Recognition of Ribonuclease VapC by a Nanobody

The target was the bacterial ribonuclease VapC: MNVVLDANFIVAAITPNPFREAAEKMLEFWQNEKTNLHAPELARYEVANALTRSISAGLWGQESLEEFCNEIAFLPITYHPIVGEEARIVEIALSLSRRSAYDAAYLALAESLKAELWTLDGPLYRNAIGCGFNLRLLERS

The starting nanobody, numbered sequentially along its chain, was: EVQLVESGGGLVQAGESLRLSCAASGSTSDIFKMGWYRQPPGKQREGVAAIGKYGYLYYAESVKGRFAISKANAKNTVYLQMNSLRPEDTAVYYCKVEEGDDLYWGQGTQVTVSS

Co-folded model of the target and the binder:
């Protein structure tokens, strides 16, 4: 069984935040079910960007960066290049009436793996579920 | 305040086993994660294995299948069983405990694996 993780899920799993317990409970559940965790390679950049924005905004000091990076390395995520998926990514983005393809990359990967996409992004969830995509919204415990 | 007592390090030959332990005491009511990090000679500290509050087991890829982490909840003690040790596992091993929003580190225990 496979799941795809949005970058915001990954960040929630490794930083102090209100969703961290919910994210860890899902990780434990998937480990017990022997579910494999996946993300597009894009997720690495998006996680780095989220940490950059949070540190620049003063949420954490730069001394926390080494700890967050170590925690990311602990997660058993298989990262996928987008090679061969470019056309499908564009098609998905257009079907969601989006001007950019970043979220569509996650949905394309989930489709190719016959997996659910897990996200904390409510607007993405509502748009994509209405278009028939397979995804779940992580909620606080 | 959390105090950590580490034990179990030493010198062994490649292929042998060691078991590390780390007992946490003091303000332990809100432990979120307990585990082990290591610092090889001349390298940055890296995660080895951890166990989360809800039982999620974290392992570095380099130790999967050889190391096993476990926890005795009644004692707030985490154990690292290290099997099939390799010279590359030579490092100072540090216990880390996350309690509330605070991180606590042990003093470290040397593990040396000779060929």
């Amino acid at each position: 069984m496979n799941v795809v993780l949005d970058a915001n899920f990954i960040v929630a799993a490794i930083t102090p935040n209100p969703f961290r317990e919910a994210a860890e409970k899902m990780l434990e559940f998937w480990q017990n079910e022997k579910t494999n965790l996946h993300a597009p390679e894009l997720a690495r950049y998006e996680v780095a960007n989220a940490l950059t924005r949070s540190i620049s905004a003063g949420l954490w000091g730069q001394e926390s960066l080494e700890e967050f990076c170590n925690e990311i390395a602990f997660l058993p995520i298989t990262y996928h290049p987008i090679v061969g998926e470019e056309a499908r990514i564009v098609e998905i983005a257009l079907s969601l009436s989006r001007r950019s393809a970043y979220d569509a990359a996650y949905l394309a990967l989930a489709e190719s793996l016959k997996a659910e996409l897990w996200t904390l992004d409510g607007p993405l969830y509502r748009n994509a579920i209405g278009c028939g995509f397979n995804l779940r919204l992580l909620e606080r415990s | 305040e959390v105090q950590l007592v580490e034990s179990g390090g030493g010198l062994v030959q490649a292929g042998e086993s060691l078991r590390l332990s780390c007992a946490a005491s003091g303000s332990t009511s809100d432990i979120f994660k307990m585990g082990w990090y290591r610092q090889p000679p001349g390298k940055q500290r890296e995660g080895v294995a951890a166990i989360g509050k809800y039982g999620y087991l974290y392992y570095a890829e380099s130790v999967k299948g050889r190391f096993a982490i476990s926890k005795a909840n009644a004692k707030n003690t985490v154990y690292l069983q290290m099997n099939s040790l390799r010279p590359e596992d030579t490092a100072v091993y540090y216990c880390k405990v996350e309690e509330g929003d605070d991180l606590y580190w042990g003093q470290g225990t040397q593990v040396t694996v000779s060929s």

All structures, and every gain, loss or tie in binding, were computed rather than measured.

The first candidate, Tyr58→Leu in the binder's CDR2, left a much weaker binder in the prediction. Tyrosine had rested against the target's Phe74 and hydrogen-bonded to its Glu24; leucine kept only the nonpolar contact. The binder's Lys33 gained a salt bridge to Glu24, but its Lys53 lost one to Glu21. Tyrosine's hydroxyl and ring probably helped seat the loop. The starting design remained the incumbent.

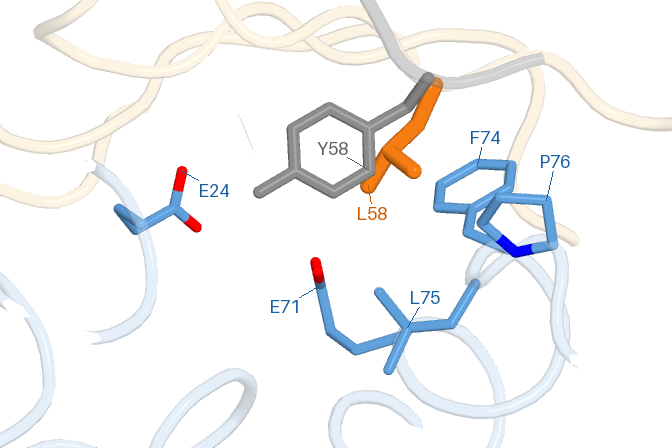
Tyr58→Leu near the target's Glu24 and Phe74, with the old side chain gray, the new one orange and target residues blue. Throughout, dashed lines are the polar contacts of just the one model drawn; a bond that most other predictions lack is treated as absent in the text.

Lys33→Ser in CDR1, with Gly55→Asp in CDR2, left the predicted hold far looser than the incumbent's. No reliable complex emerged. Serine could not reproduce lysine's salt bridge to the target's Glu71, and aspartate risked repulsion from the target's Glu28, which glycine had grazed.

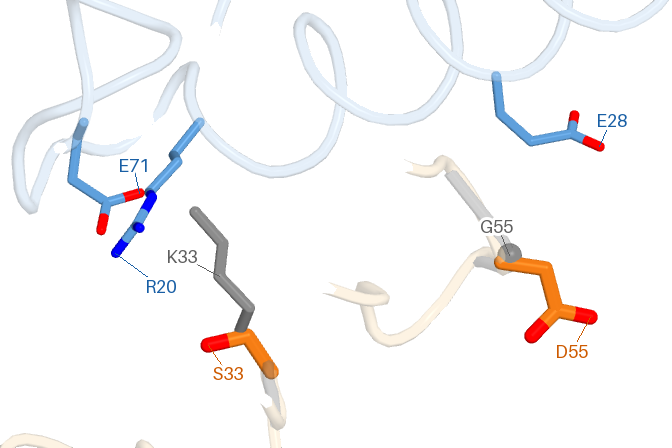
Lys33→Ser and Gly55→Asp, overlaid on the incumbent's pose, with the target's Arg20, Glu28 and Glu71.

Gly55→Lys, with Glu98→Gln in CDR3, rendered the modelled binder far less potent at binding. Its placement was uncertain. Glutamine lacked the charge behind Glu98's salt bridge to the target's Arg20, while position 55 may have tolerated side chains poorly, whatever their charge.

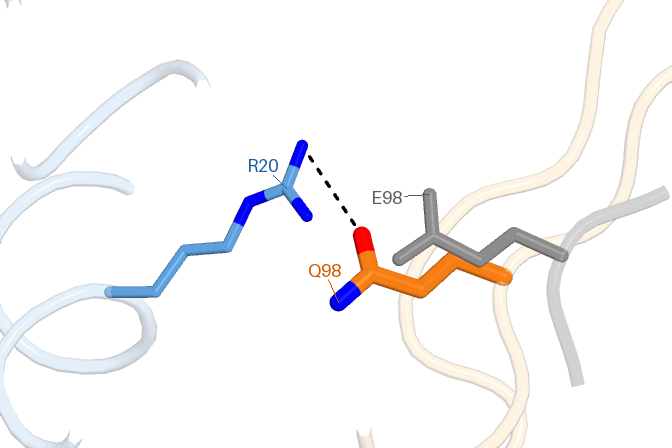
Glu98→Gln beside the target's Arg20.

For Gly52→Asn and Leu57→Asn, both in CDR2, the model expected binding to fall steeply. It found no dependable arrangement. Gly52 had skimmed the target's Glu24, and Leu57 had hydrogen-bonded through its backbone to the target's Gln31. Asparagine has the same backbone groups, so crowding or altered loop shape was a plausible cause.

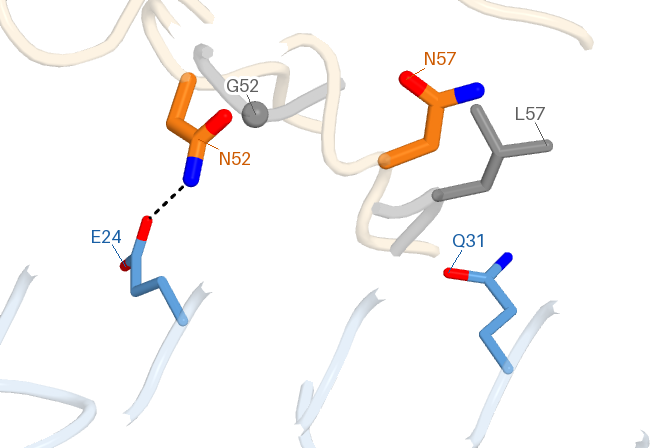
Gly52→Asn and Leu57→Asn with the target's Glu24 and Gln31.

The computed verdict on Tyr56→Thr and Tyr59→Met in CDR2 was essentially unchanged binding. Tyr56 had lain against the target's Leu27, Glu28 and Gln31. Threonine gave up Gln31 but added hydrogen bonds to Glu24 and the Glu28 backbone, perhaps offsetting its smaller surface. Position 59 stayed marginal to the target's Phe74. The incumbent stood.

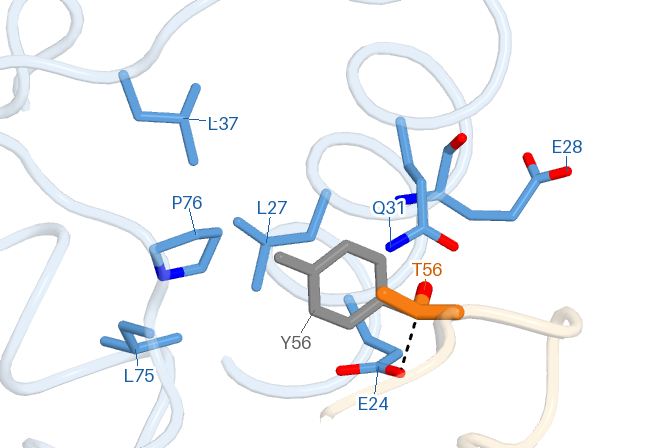
Tyr56→Thr near the target's Glu24, Leu27, Glu28 and Gln31.

Tyr56→His with Tyr58→His left a far weaker predicted binder. The complex could not be modelled with confidence. Histidine's shorter reach may have compromised both Tyr56's contact around the target's Leu27 and Tyr58's link between the target's Glu24 and Phe74.

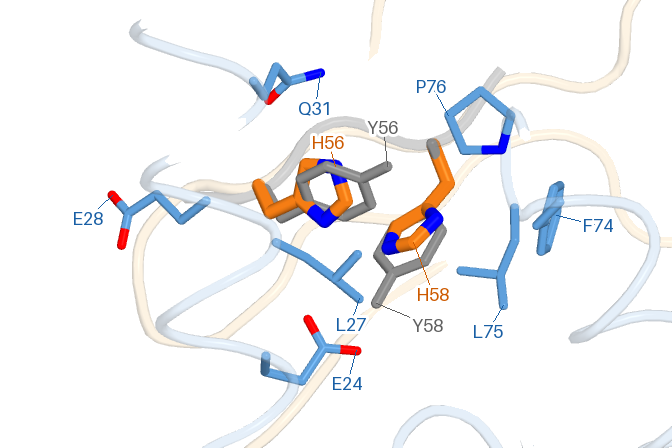
Tyr56→His and Tyr58→His with the target's Glu24, Leu27 and Phe74.

Phe32→Tyr in CDR1, with Tyr58→Pro, loosened the computed hold greatly. No trustworthy pose remained. Phe32 had nestled against the target's Arg20, Glu21 and Glu24, where an added hydroxyl might not fit. Proline removed Tyr58's aromatic ring and hydroxyl and could have distorted the backbone.

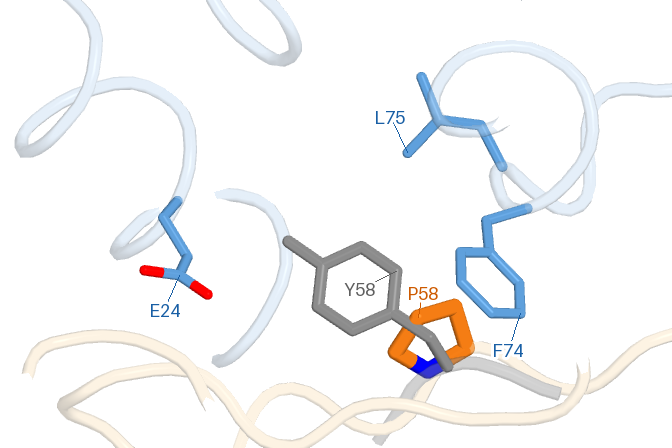
Tyr58→Pro, overlaid on the incumbent's pose, with the target's Glu24 and Phe74.

Gly55→Phe and Tyr58→Asp rendered the binder much less potent in the prediction. Its position on the target was unresolved. Aspartate would have offered the target's Glu24 a like charge instead of a hydrogen-bond donor, and phenylalanine put bulk where glycine had none.

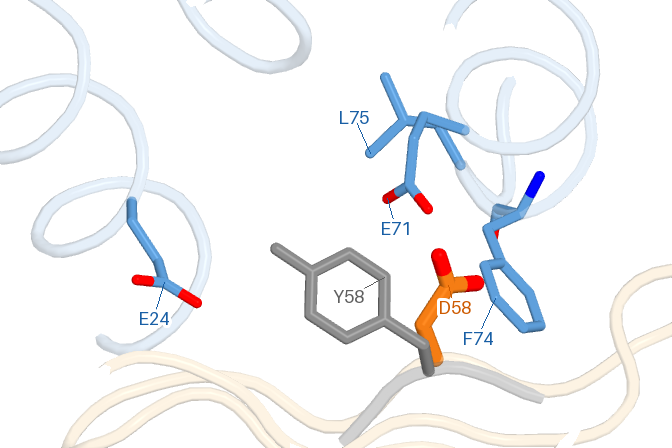
Tyr58→Asp, overlaid on the incumbent's pose, with the target's Glu24, Glu71 and Phe74.

For Tyr59→Phe, with Leu103→Arg in CDR3, the model expected binding to rise. Arginine kept leucine's contact with the target's Glu67 and added a salt bridge to it, while position 59 remained peripheral. In the binder's framework, Arg45 gained a salt bridge to the target's Glu66, and Gly47 a backbone hydrogen bond to its Asn70. Charge pairing was a plausible explanation, although neither swap was tested alone. This candidate became the incumbent.

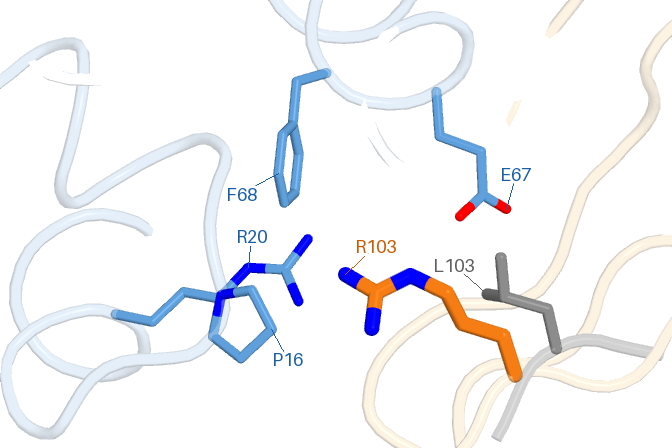
Leu103→Arg near the target's Arg20 and Glu67.

The predicted verdict on Tyr54→Trp and Leu57→Ile in CDR2 was reduced binding. Tryptophan lay against the target's Glu21, Glu24 and Lys25 but lacked tyrosine's hydrogen bond to Glu21. The binder's Phe32 and Lys53 also lost Glu21, and its Gly47 lost Asn70. Isoleucine preserved the backbone bond to the target's Gln31, suggesting that the trouble lay mainly around Glu21.

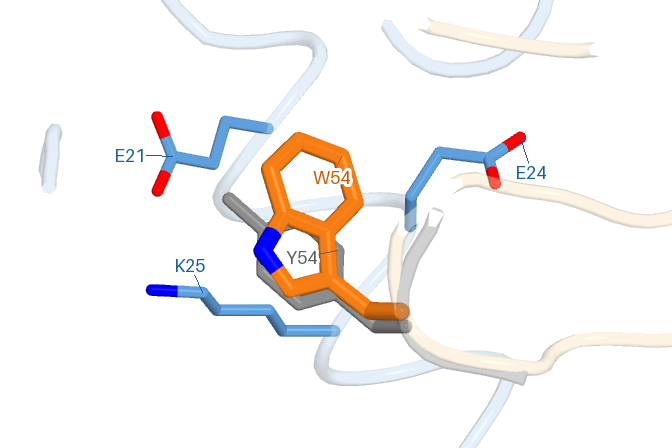
Tyr54→Trp with the target's Glu21, Glu24 and Lys25.

Phe32→Tyr with Tyr56→His left a much weaker binder in the model. Histidine retained the old contacts and added a hydrogen bond to the target's Leu27 backbone. Tyr32, however, kept the target's Glu21 while losing Arg20 and Glu24. That retreat may have outweighed gains elsewhere, including a salt bridge from the binder's Lys33 to Glu24.

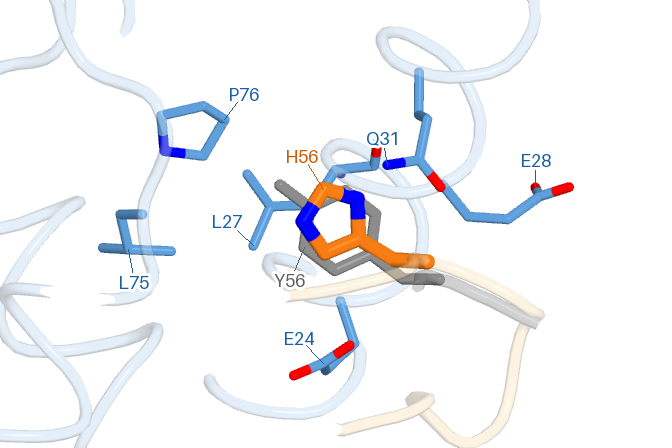
Tyr56→His near the target's Leu27, Glu28 and Gln31.

Tyr56→Arg, with Asp101→Asn in CDR3, left the predicted hold tighter. Arginine relinquished the target's Gln31 but stayed against Leu27 and Glu28 and formed a salt bridge to Glu24. The binder's Tyr54 also reached Glu28. Position 101 only brushed the target's Pro16, before and after. Both swaps made the binder more positive toward an acidic surface, so either could have helped. Both passed into the new incumbent.

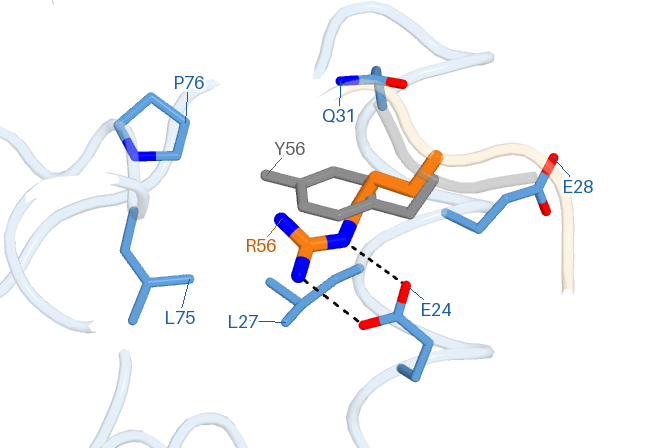
Tyr56→Arg near the target's Glu24, Leu27 and Glu28.

Phe32→Tyr with Arg56→Lys rendered the computed binder far less potent. No convincing complex formed. Lysine kept the charge, though perhaps not the geometry, of arginine's bridge to the target's Glu24. Tyr32 had now accompanied repeated large losses, making it suspect without proving it responsible.

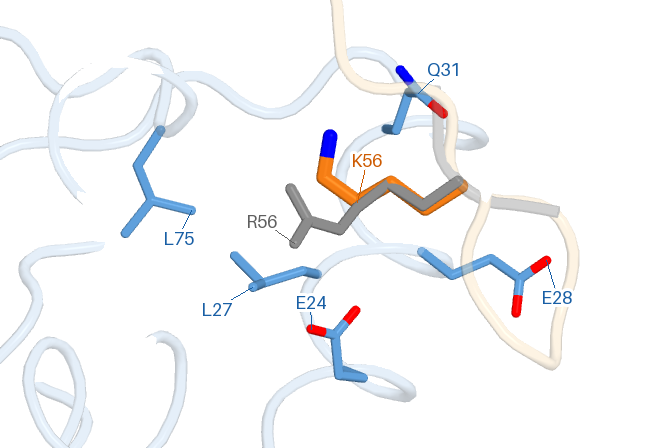
Arg56→Lys near the target's Glu24, Leu27 and Glu28.

For Gly52→Pro and Leu57→Phe, the model expected binding to drop sharply. The pose was too uncertain to interpret. Proline's rigidity beside the target's Glu24, or phenylalanine's bulk, could have displaced CDR2 and its backbone bond to the target's Gln31.

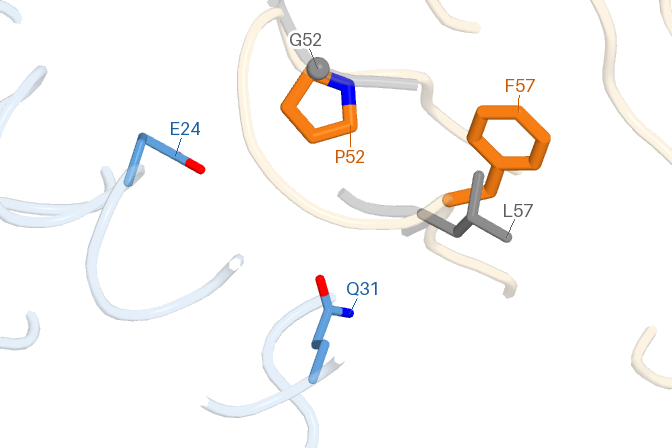
Gly52→Pro and Leu57→Phe with the target's Glu24 and Gln31.

The modelled verdict on Tyr54→Glu and Arg56→Phe was reduced binding. Glutamate traded tyrosine's hydrogen bond to the target's Glu21 for a nearby like charge, though its backbone bonded to Glu24. Phenylalanine touched more of the target, including Gln31 and Pro76, but surrendered the Glu24 salt bridge. Broader contact apparently could not repay the poorer charge match.

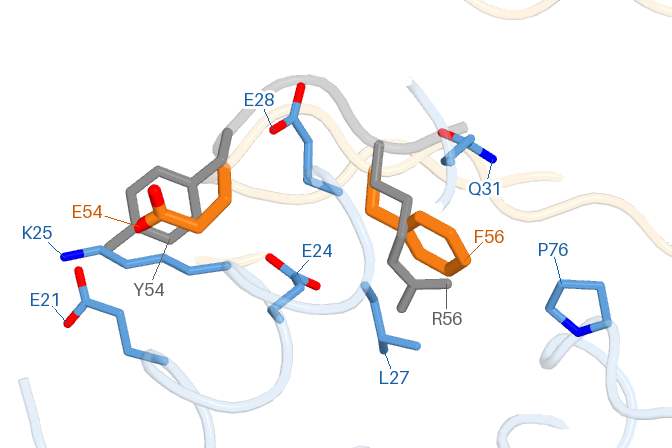
Tyr54→Glu and Arg56→Phe with the target's Glu21, Glu24, Gln31 and Pro76.

Phe59→Trp left about as good a binder as the incumbent, by prediction. Both rings merely grazed the target's Phe74, so the extra bulk apparently found little use. The swap was not retained.

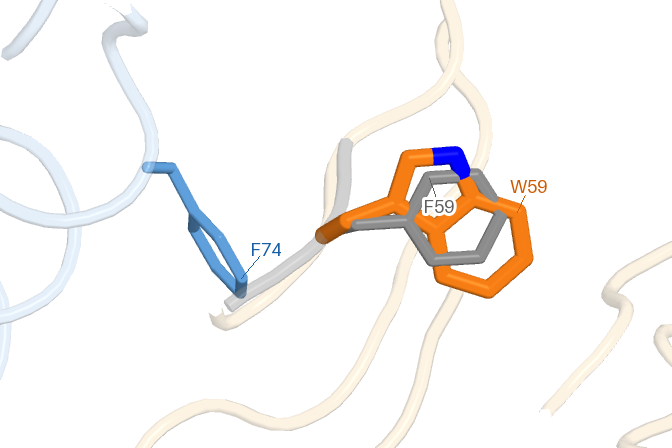
Phe59→Trp near the target's Phe74.

Glu99→Lys in CDR3 tightened the computed hold. Neither residue touched the target consistently, so direct contacts did not explain the gain. Longer-range attraction to the target's glutamates, or a change in the loop's conformation, might have contributed. This candidate became the incumbent.

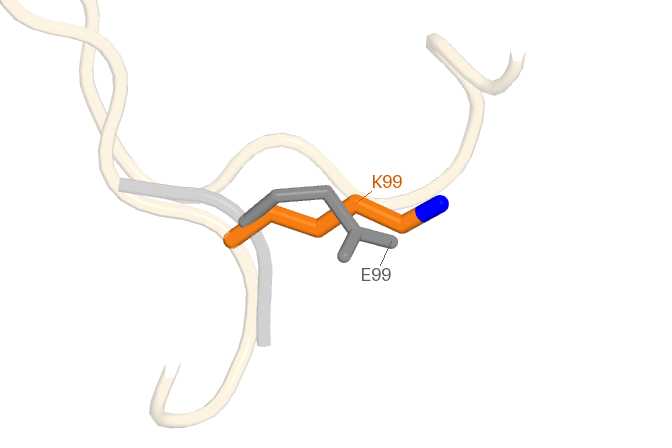
Glu99→Lys, with no target residue close enough to be drawn.

Glu98→Arg rendered the predicted binder far less potent. It could not be placed reliably. Glu98 had been close to the target's like-charged Glu67 and Glu71, but had also formed a salt bridge to its Arg20. Reversing the charge presumably turned that attraction into repulsion, and the local pairing seemed to matter more than overall positive charge.

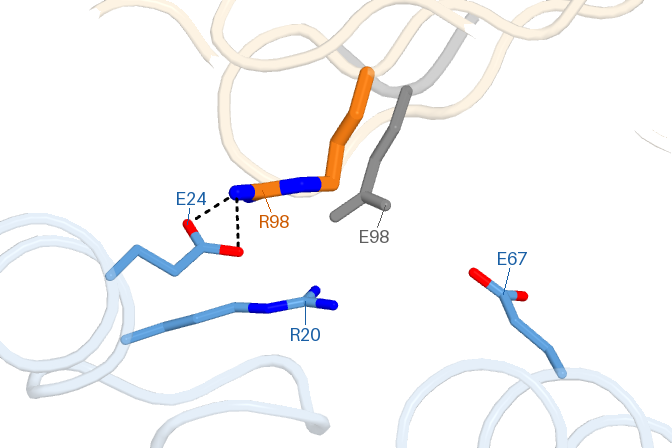
Glu98→Arg near the target's Arg20, Glu24 and Glu67.

The best design carried Tyr56→Arg, Tyr59→Phe, Glu99→Lys, Asp101→Asn and Leu103→Arg. It had a confidently modelled interface and was predicted to bind far better than the starting nanobody.

Its sequence was: EVQLVESGGGLVQAGESLRLSCAASGSTSDIFKMGWYRQPPGKQREGVAAIGKYGRLYFAESVKGRFAISKANAKNTVYLQMNSLRPEDTAVYYCKVEKGNDRYWGQGTQVTVSS

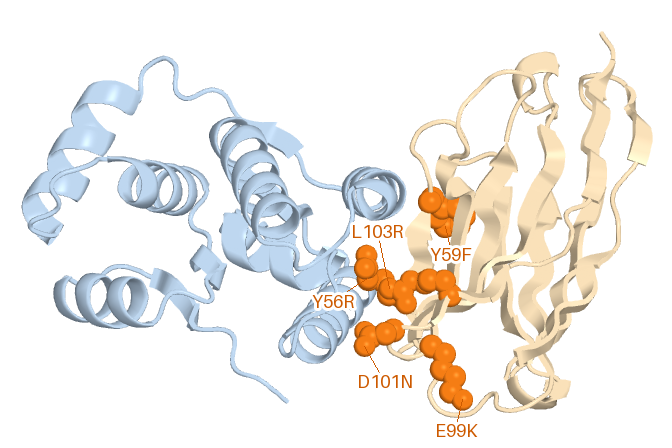
The final complex, with the target pale blue, the binder pale orange and side chains that differ from the start as orange spheres.

The predictions favored a binder that met the target's glutamate-rich helices with well-placed positive charges. The binder's Arg56 paired with Glu24, Lys53 with Glu21, Lys33 with Glu71, Arg45 with Glu66, and Lys96 and Arg103 with Glu67. Lysine at binder position 99 helped without steady contact. The exception was position 98, where glutamate was favored opposite the target's Arg20.

The favored aromatic residues were the binder's Tyr58, spanning Glu24 and Phe74, its Tyr54, hydrogen-bonded to Glu21, and its Phe32, against Arg20, Glu21 and Glu24. Binder position 59 tolerated varied large side chains. The predictions argued most directly against leucine at 58 and arginine at 98. On the less certain evidence of paired swaps, they also disfavored tyrosine at 32, loss of Lys33 or Tyr54, and replacement of Leu57 or the glycines at 52 and 55.